Designing a nanobody against a TipAS antibiotic-recognition domain

An arginine on one of the target's helices offers a binder both a charged tip and a long stem to lie against, and beside it sit a cysteine and a patch of aromatic side chains. The target is a TipAS antibiotic-recognition domain-containing protein from Planctomycetia, possibly just one domain of it.

Target sequence: MNDAEIIPRSYQKWRECITVRCGFPLTRSFVTARLEELRNPKHPKTSEFAQKYGSEYLQQVISWFEQAERSAS

Starting nanobody: QVQLVESGGGLVQAGGSLRLSCAASGSTLIGATRGWYRQAPGKQREVVATSLNTALSLYADSVKGRFTISRDNDKNTVDLQMNNLKPEDTADYYCRAVTAYWGKSGDYYWGQGTQVTVSS

Here is the predicted structure of the unmutated complex.
């Protein structure tokens, strides 16, 4: 199937994806926990993600979580 | 119109496992975001797990490592495998679907729920 239509292309669309479509608030604790997982190549979900979408997109998602972390003052 | 029907709830001992299933009818949901939410008595409904697509799933911290969301696009189902259940997992469980793709208004659909009770 064509996953490109559901892959966010911008920070704002990515935020909407997490908070509205997925239903998770981008709190500091949520973002910090997700970054810990995404930065861990031994985490099963992180390796599955990188296999499916490539390591470049994984780094893009990490950078969006990092941006959200800075904005969560 | 999309209809969602949950099944698989019941009474289980702490430490046990249950598998919830959410069947959808009325439309294909291949591109939809699918999720599981729960509501304990006297509490607000909270997200448990969401499958954004086939490779991206997100989990509430309280269930991480114990629950797994999976989807089967051929059967139009989304399942929640719940392992190492605890009394605090006791709740009504609801599945949810968001049918629109990126950049479009979407319809949100909820099932009627299935009860899970975890006894000590």
């Amino acid at each position: 199937m064509n996953d490109a239509e559901i892959i966010p292309r911008s920070y704002q669309k990515w935020r909407e994806c997490i908070t509205v479509r997925c239903g998770f608030p981008l709190t500091r604790s949520f973002v910090t926990a997700r970054l810990e997982e995404l930065r861990n190549p031994k985490h099963p979900k992180t390796s599955e993600f990188a296999q499916k979408y490539g390591s470049e997109y994984l780094q893009q998602v990490i950078s969006w979580f990092e941006q959200a972390e800075r904005s969560a003052s | 119109q999309v209809q969602l029907v949950e099944s698989g709830g019941g009474l289980v001992q702490a430490g046990g496992s249950l598998r919830l299933s959410c069947a959808a009818s009325g439309s294909t949901l291949i591109g939809a975001t699918r999720g599981w939410y729960r509501q304990a008595p006297g509490k607000q409904r909270e997200v448990v797990a969401t499958s954004l697509n086939t490779a991206l799933s997100l989990y509430a911290d309280s269930v991480k490592g114990r629950f797994t969301i999976s989807r089967d696009n051929d059967k139009n189902t989304v399942d929640l495998q719940m392992n190492n259940l605890k009394p605090e997992d006791t709740a009504d469980y609801y599945c949810r679907a968001v049918t629109a793709y990126w950049g479009k208004s979407g319809d949100y659909y909820w099932g009627q729920g299935t009860q899970v009770t975890v006894s000590s």

Numbering runs sequentially along each chain, with no antibody scheme. All structures and binding effects here come from computation rather than experiment.

At the start, the target's Arg21 is met by the binder's Thr33 in CDR1 and by Arg96, Val98 and Ala100 in CDR3. The binder's CDR2 covers the target's Cys22, Phe24, Phe49 and Tyr53. Each mutant changes the nanobody and is compared with the baseline, the best design up to that point.

The first mutant makes G31S in CDR1, where the glycine only grazes the target's Ile6 and Arg21. Predicted binding is essentially unchanged, and the baseline stays. Serine grazes the same residues, so it seems to add little, while the binder's Asn53 loses its hydrogen bond to the target's Tyr53.

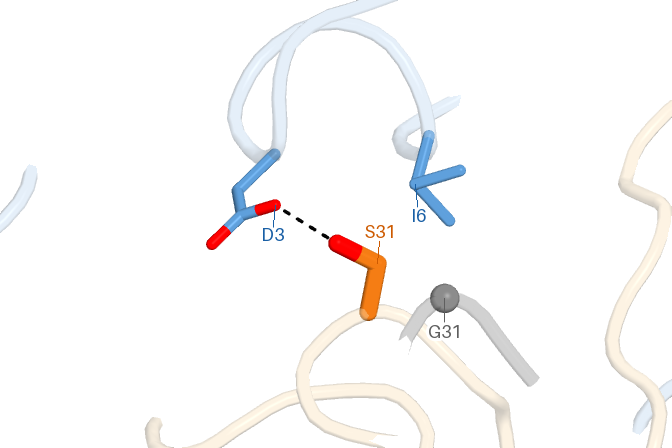
G31S near the target's Asp3 and Ile6, with the old side chain in gray, the new one in orange and target residues in blue. Here and below, any dashes link polar atoms that lie close in one sampled model; some don't hold up in repeat predictions, and the text doesn't count them.

L56I alters a CDR2 leucine resting against the target's Phe49. This mutant scores above the baseline and replaces it. Isoleucine keeps that contact, and the binder's Asn53 and Thr54 now reach the target's Asp3. The different branching may seat the loop better.

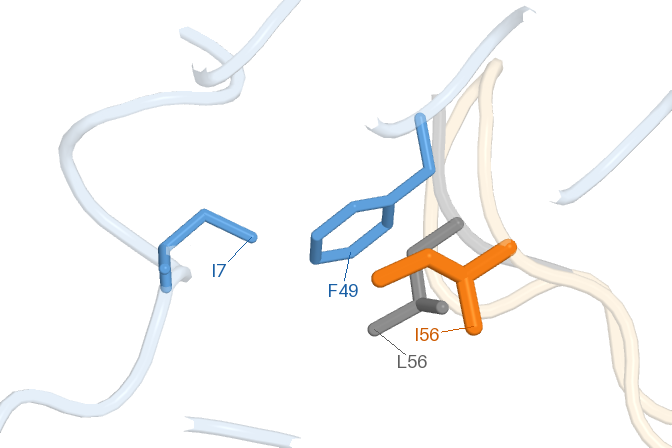
L56I with the target's Ile7 and Phe49.

Next come T50M, Y59V, Y101L and K104Y. In CDR2, Thr50 lies against the target's Cys22 and hydrogen-bonds to its backbone, while Tyr59 skims the target's Phe24, Phe30 and Arg34. In CDR3, Tyr101 touches the target's Met1 and Lys104 brushes its Glu16. The mutant is a far poorer predicted binder and is dropped. No reliable complex emerges. Methionine cannot replace the threonine hydroxyl, but any of the changes could be responsible.

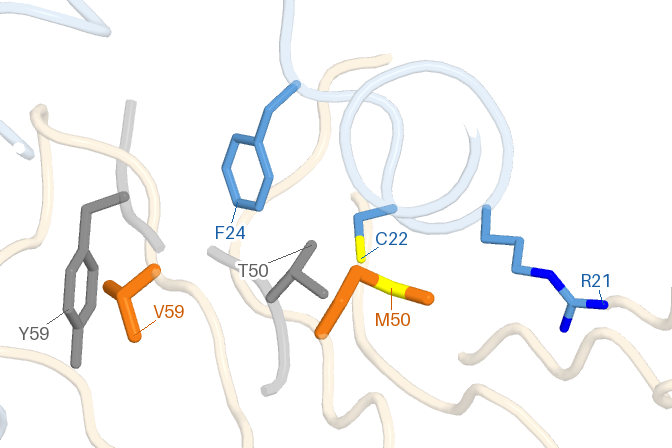
T50M and Y59V with the target's Arg21, Cys22 and Phe24.

T50F, L52F and Y59H revisit that threonine and tyrosine, and also replace CDR2's Leu52, which nestles against the target's Cys17, Arg21 and Cys22. Predicted binding is sharply reduced, so the baseline stands. The binder's placement is uncertain; two new rings may be too bulky for the space around the cysteines.

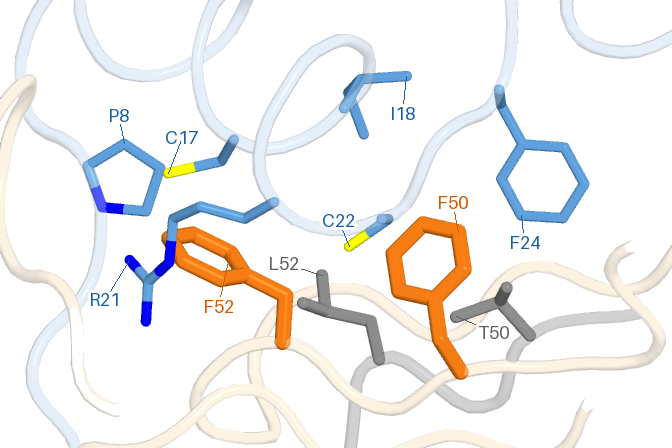
L52F and T50F near the target's Cys17, Ile18, Arg21, Cys22 and Phe24.

Another mutant combines N53K, G103M and S105N. The binder's Asn53 contacts the target's Asp3 and hydrogen-bonds to its Tyr53. In CDR3, Gly103 lightly meets the target's Lys13 and Glu16, and Ser105 has no lasting partner. The set is computed to be unfavorable and is discarded. With no trustworthy model of the complex, the cause is unclear, though lysine may be too long to keep the asparagine's bond.

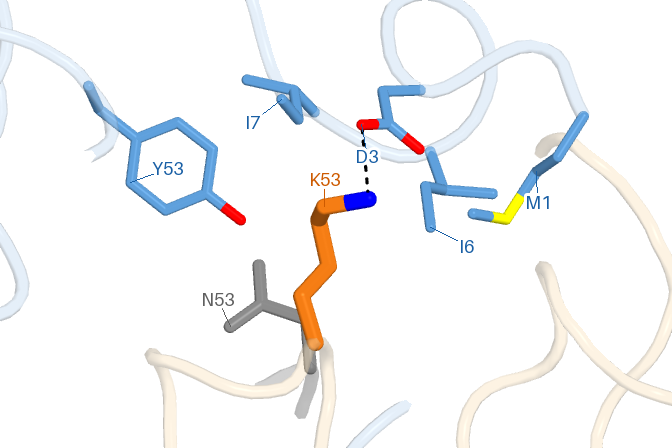
N53K with the target's Asp3, Ile6 and Tyr53.

L52R alone replaces the leucine lying against the target's Cys17, Arg21 and Cys22. It scores far below the baseline and is not kept. The prediction settles on no clear binding mode. Arginine would put a long, charged side chain into a largely nonpolar spot beside the target's own arginine, which probably explains the loss.

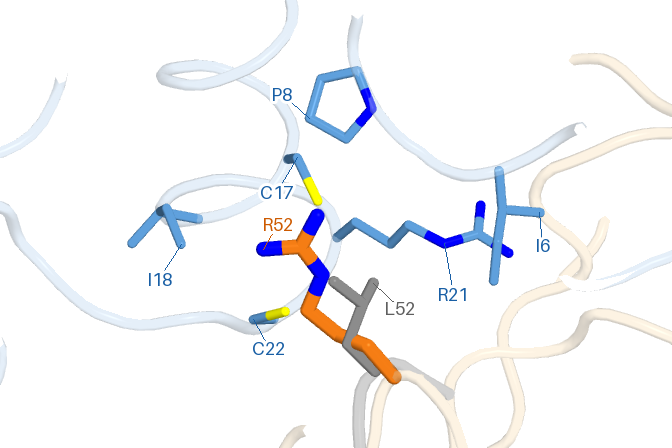
L52R, laid onto the earlier design's pose, with the target's Cys17, Ile18, Arg21 and Cys22.

G31N and I56W change the glycine that skirts the target's Met1, Ile6 and Arg21 and the isoleucine on its Phe49. The result is a poorer predicted binder, and the baseline holds. Asn31 makes only glancing contact, and Trp56 still engages just the target's Phe49, so here the larger ring appears to bring bulk without new packing.

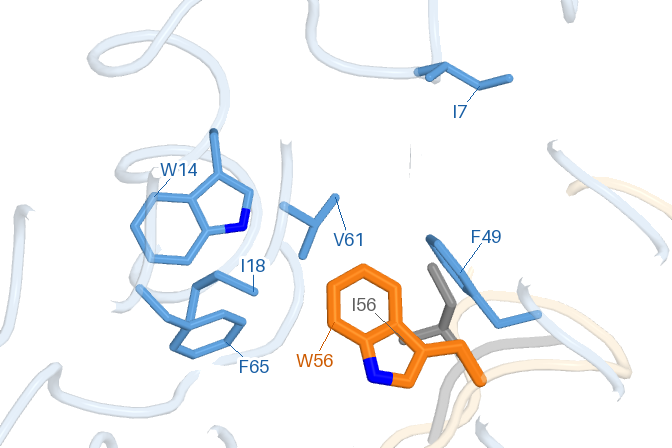
I56W with the target's Ile7, Trp14, Phe49 and Val61.

I56A, L58M, G103F and Y108E follow. Ile56 rests on the target's Phe49, and CDR2's Leu58 on its Cys22 and Phe24. In CDR3, Gly103 brushes the target's Lys13 and Glu16, and Tyr108 its Val20. Predicted binding is greatly reduced, and the mutant is set aside. It yields no dependable structure. Alanine gives up nonpolar surface facing the aromatic patch, one plausible cause among several.

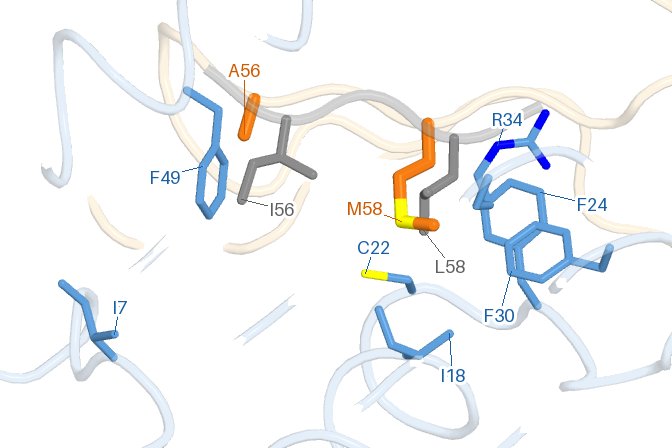
L58M and I56A near the target's Cys22, Phe24, Phe30 and Phe49.

N53T and I56W replace the asparagine that meets the target's Asp3 and Tyr53 and the isoleucine on its Phe49. This pair scores far above the baseline and becomes the new one. Thr53 preserves the asparagine's contacts, hydrogen bond included. Trp56 now fits among the target's Pro8, Trp14, Phe49, Tyr57 and Val61, and the binder's Leu58 reaches the target's Ile18. Since the same tryptophan fared poorly alongside G31N, context seems to matter: threonine may let the loop lower the ring into this hydrophobic pocket, although N53T is never tried alone.

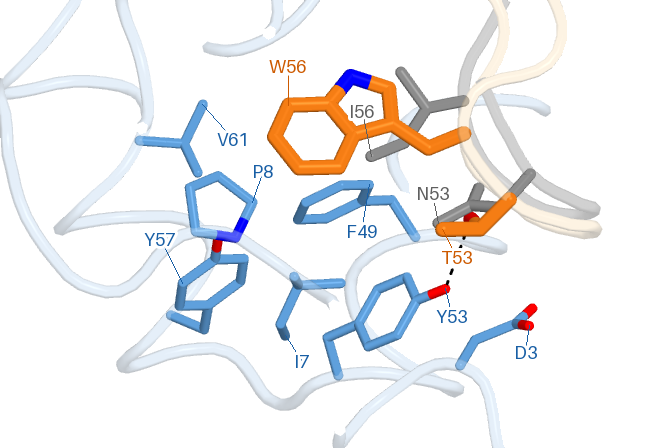
I56W and N53T with the target's Asp3, Pro8, Phe49, Tyr53, Tyr57 and Val61.

T50V and Y101W alter the threonine bonded to the target's Cys22 backbone and the tyrosine on its Met1. Together they are computed to be strongly unfavorable, and neither is retained. Val50 touches the target's Cys22 and Phe24 but has no hydroxyl for the bond, and the binder's Tyr37 now bonds to that backbone. Trp101 lies on the target's Cys17 and Arg21, while the binder's Thr33, Thr53 and Trp56 each lose packing. Either change might have shifted the binder.

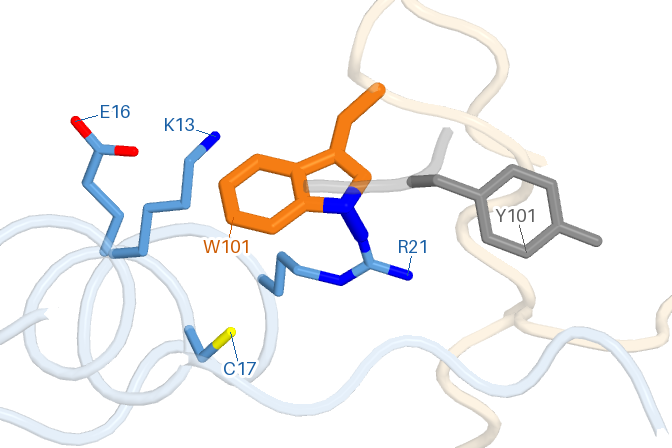
Y101W, with the old binder laid onto the new pose, near the target's Lys13, Glu16, Cys17 and Arg21.

The next mutant carries I30S, G31N and W102R. In CDR1, Ile30 grazes the target's Met1, and Gly31 its Ile6 and Arg21. CDR3's Trp102 hydrogen-bonds to the target's Ile6 backbone and lies against that residue, Pro8, Cys17 and Arg21. Predicted binding is improved, and all three changes enter the baseline. Ser30 and Arg102 make only faint contact, but the binder's Asn31 and Leu52 settle against the target's Ile6, and its Ser105 engages the target's Glu16 and Arg21. The binder's Thr33 and Val98 lose hydrogen bonds to that arginine, and Trp56 leaves the target's Trp14. Removing the bulky Trp102 may let its neighbors close in, but the contacts do not clearly explain the gain.

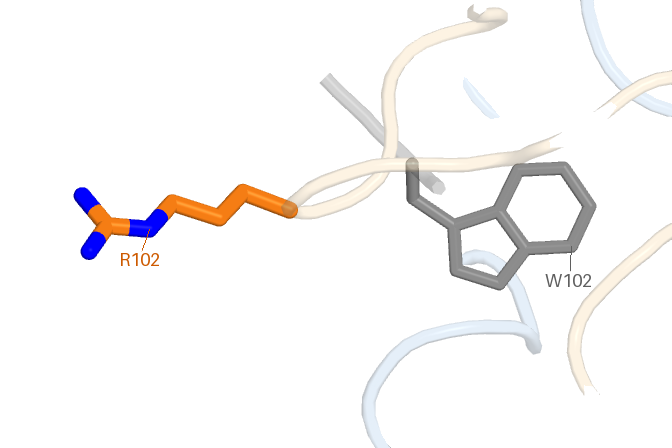
W102R, with the old binder laid onto the new pose and no target residue close enough to draw.

N31T, T33I, T54V and R96K span all three CDRs. Asn31 touches the target's Ile6, Thr33 lies on its Arg21 and Cys22, Thr54 hydrogen-bonds to its Lys52, and Arg96 bonds to the backbone of its Val20 and Arg21. The mutant falls far below the baseline in score and is dropped. Ile33 keeps the packing, but Thr31, Val54 and Lys96 only skim the target, and the binder's Leu52 and Ala55 lose contacts too. The missing hydrogen bonds are likely contributors: valine has no hydroxyl, and lysine lacks arginine's broad spread of donors.

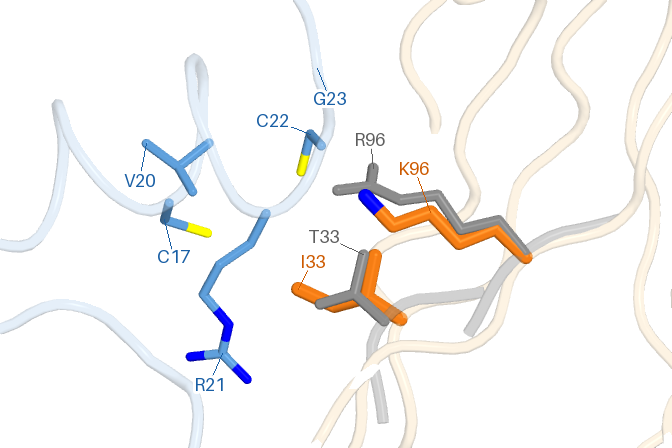
T33I and R96K with the target's Val20, Arg21 and Cys22.

G106D changes a CDR3 glycine with no consistent target contact. It is computed to be unfavorable, leaving the baseline in place. Asp106 does form a salt bridge with the target's Arg21, but the binder's Asn31 and Leu52 come away from the target's Ile6, and Thr33 from its Cys22. The new ion pair apparently does not repay the lost packing.

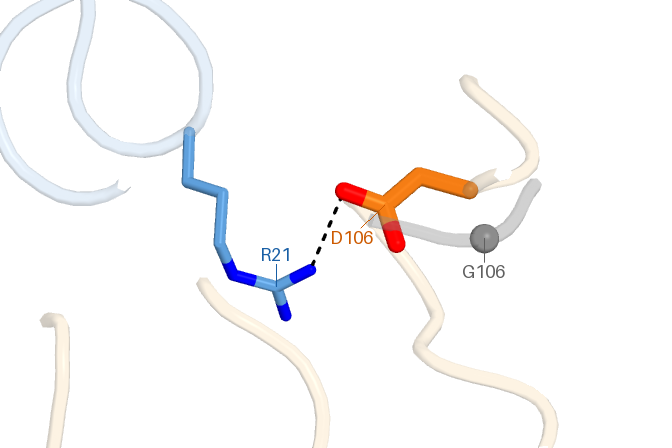
G106D with the target's Arg21.

W56K, L58F, R96W and A100S come next. Trp56 occupies the pocket of the target's Ile7, Pro8, Phe49, Tyr57 and Val61, and Leu58 meets its Cys22, Phe24 and Phe30. Arg96 holds the target's Val20 and Arg21 backbone, and Ala100 leans on that arginine. This is a much poorer predicted binder and goes no further. Its docking is unresolved, but a charge in the hydrophobic pocket and the removal of Arg96 are both reasonable suspects.

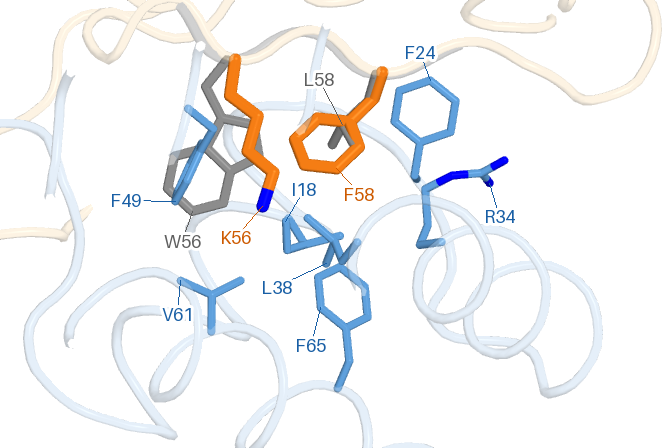
W56K and L58F, laid onto the earlier design's pose, near the target's Ile18, Phe24, Phe49 and Val61.

In the mutant with T50S, L52I, Y59G and V98G, Thr50 starts out bonded to the target's Cys22, and Leu52 rests against its Ile6, Cys17 and Cys22. Tyr59 skims the target's Phe24, Phe30 and Arg34, and Val98 contacts its Arg21. Predicted binding is about the same, so the baseline is retained. Ser50 keeps the backbone bond and Ile52 still covers both cysteines, while the glycines contribute little contact. Elsewhere, new hydrogen bonds may offset a lost salt bridge. The tolerance suggests that a small hydroxyl side chain at 50 and an aliphatic one at 52 are enough.

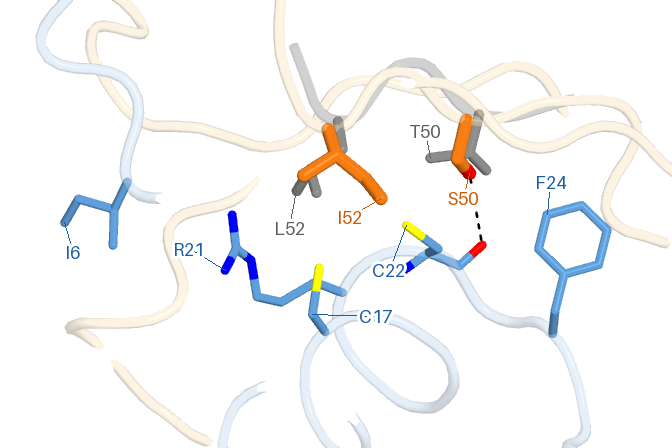
L52I and T50S with the target's Ile6, Cys17, Arg21 and Cys22.

T33V, S57E, L58F and A100V are made together. Thr33 contacts the target's Arg21 and Cys22, CDR2's Ser57 has no steady partner, Leu58 lies on the target's Cys22, Phe24 and Phe30, and Ala100 touches its Arg21. The mutant is a better predicted binder and takes over as the baseline. Val33 stays on the arginine, Glu57 forms a salt bridge with the target's Lys45, Phe58 extends to its Ile18 and Arg34, and Val100 adds its Ile6. The binder's Asn31 and Ser105 also gain hydrogen bonds. Fuller packing and the ion pair may share the credit. L58F also appeared alongside W56K, so that mutant's loss probably arose from the accompanying changes.

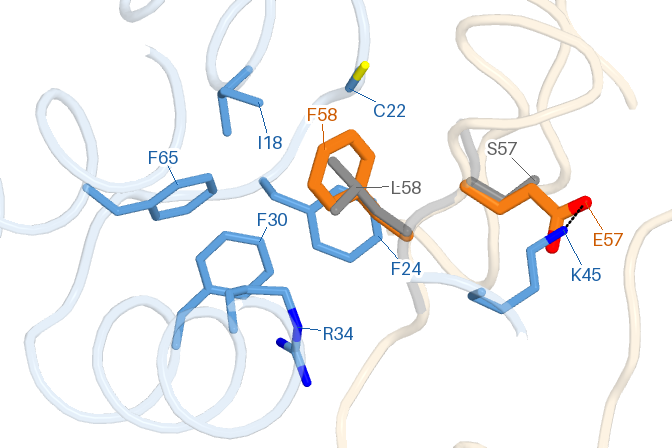
L58F and S57E with the target's Ile18, Phe24, Phe30, Arg34 and Lys45.

N31S, R102N and S105Q replace the asparagine bonded to the target's Asn2 backbone, the arginine brushing its Glu5 and the serine bonded to its Arg21. Predicted binding is reduced, and the changes are discarded. Ser31 rests on the target's Ile6, Asn102 has no stable contact, and Gln105 merely skirts the target's Val20 and Arg21. Both hydrogen bonds are gone, perhaps because the new side chains have the wrong reach, and the binder's Thr53 and Val100 lose some packing.

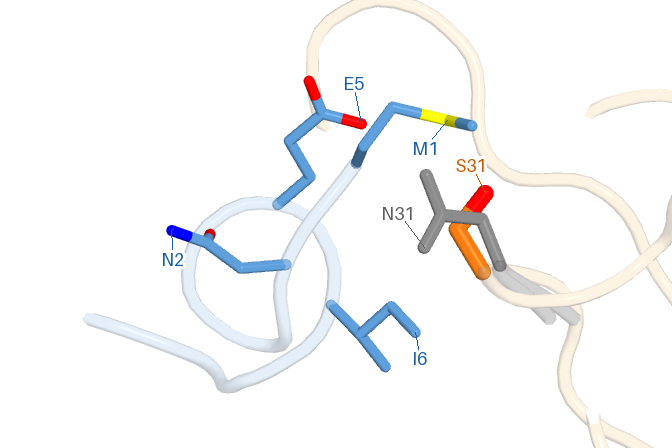
N31S with the target's Met1, Asn2, Glu5 and Ile6.

The best design overall is the baseline carrying I30S, G31N, T33V, N53T, L56W, S57E, L58F, A100V and W102R. It is a far better predicted binder than the starting nanobody, with a confidently modelled interface.

Final nanobody: QVQLVESGGGLVQAGGSLRLSCAASGSTLSNAVRGWYRQAPGKQREVVATSLTTAWEFYADSVKGRFTISRDNDKNTVDLQMNNLKPEDTADYYCRAVTVYRGKSGDYYWGQGTQVTVSS

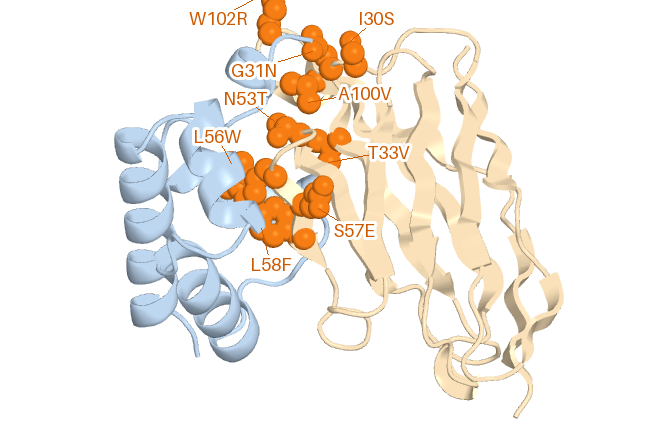
The final complex, with the target in pale blue, the binder in pale orange and side chains that differ from the start as orange spheres.

The predictions favor a binder whose CDR2 carries the interface. They favor a small hydroxyl side chain at 50 for the target's Cys22 backbone, and leucine or isoleucine at 52 over its cysteines. Tryptophan at 56, paired with threonine at 53, fills the pocket around the target's Phe49. Phenylalanine at 58 covers the target's Phe24 and Phe30, and glutamate at 57 meets its Lys45. Around the target's Arg21, the favored arrangement is Arg96 bonding to the backbone, compact nonpolar residues at 33 and 100, and Ser105 as a hydrogen-bond partner.

The predictions argue most directly against arginine at 52 and aspartate at 106, each tried alone. Evidence from combined changes also cautions against losing the hydroxyl at 50, replacing Arg96, or putting a tiny or charged side chain at 56. Overall, they favor close nonpolar packing supported by well-placed hydrogen bonds, with charges added only where that packing is preserved.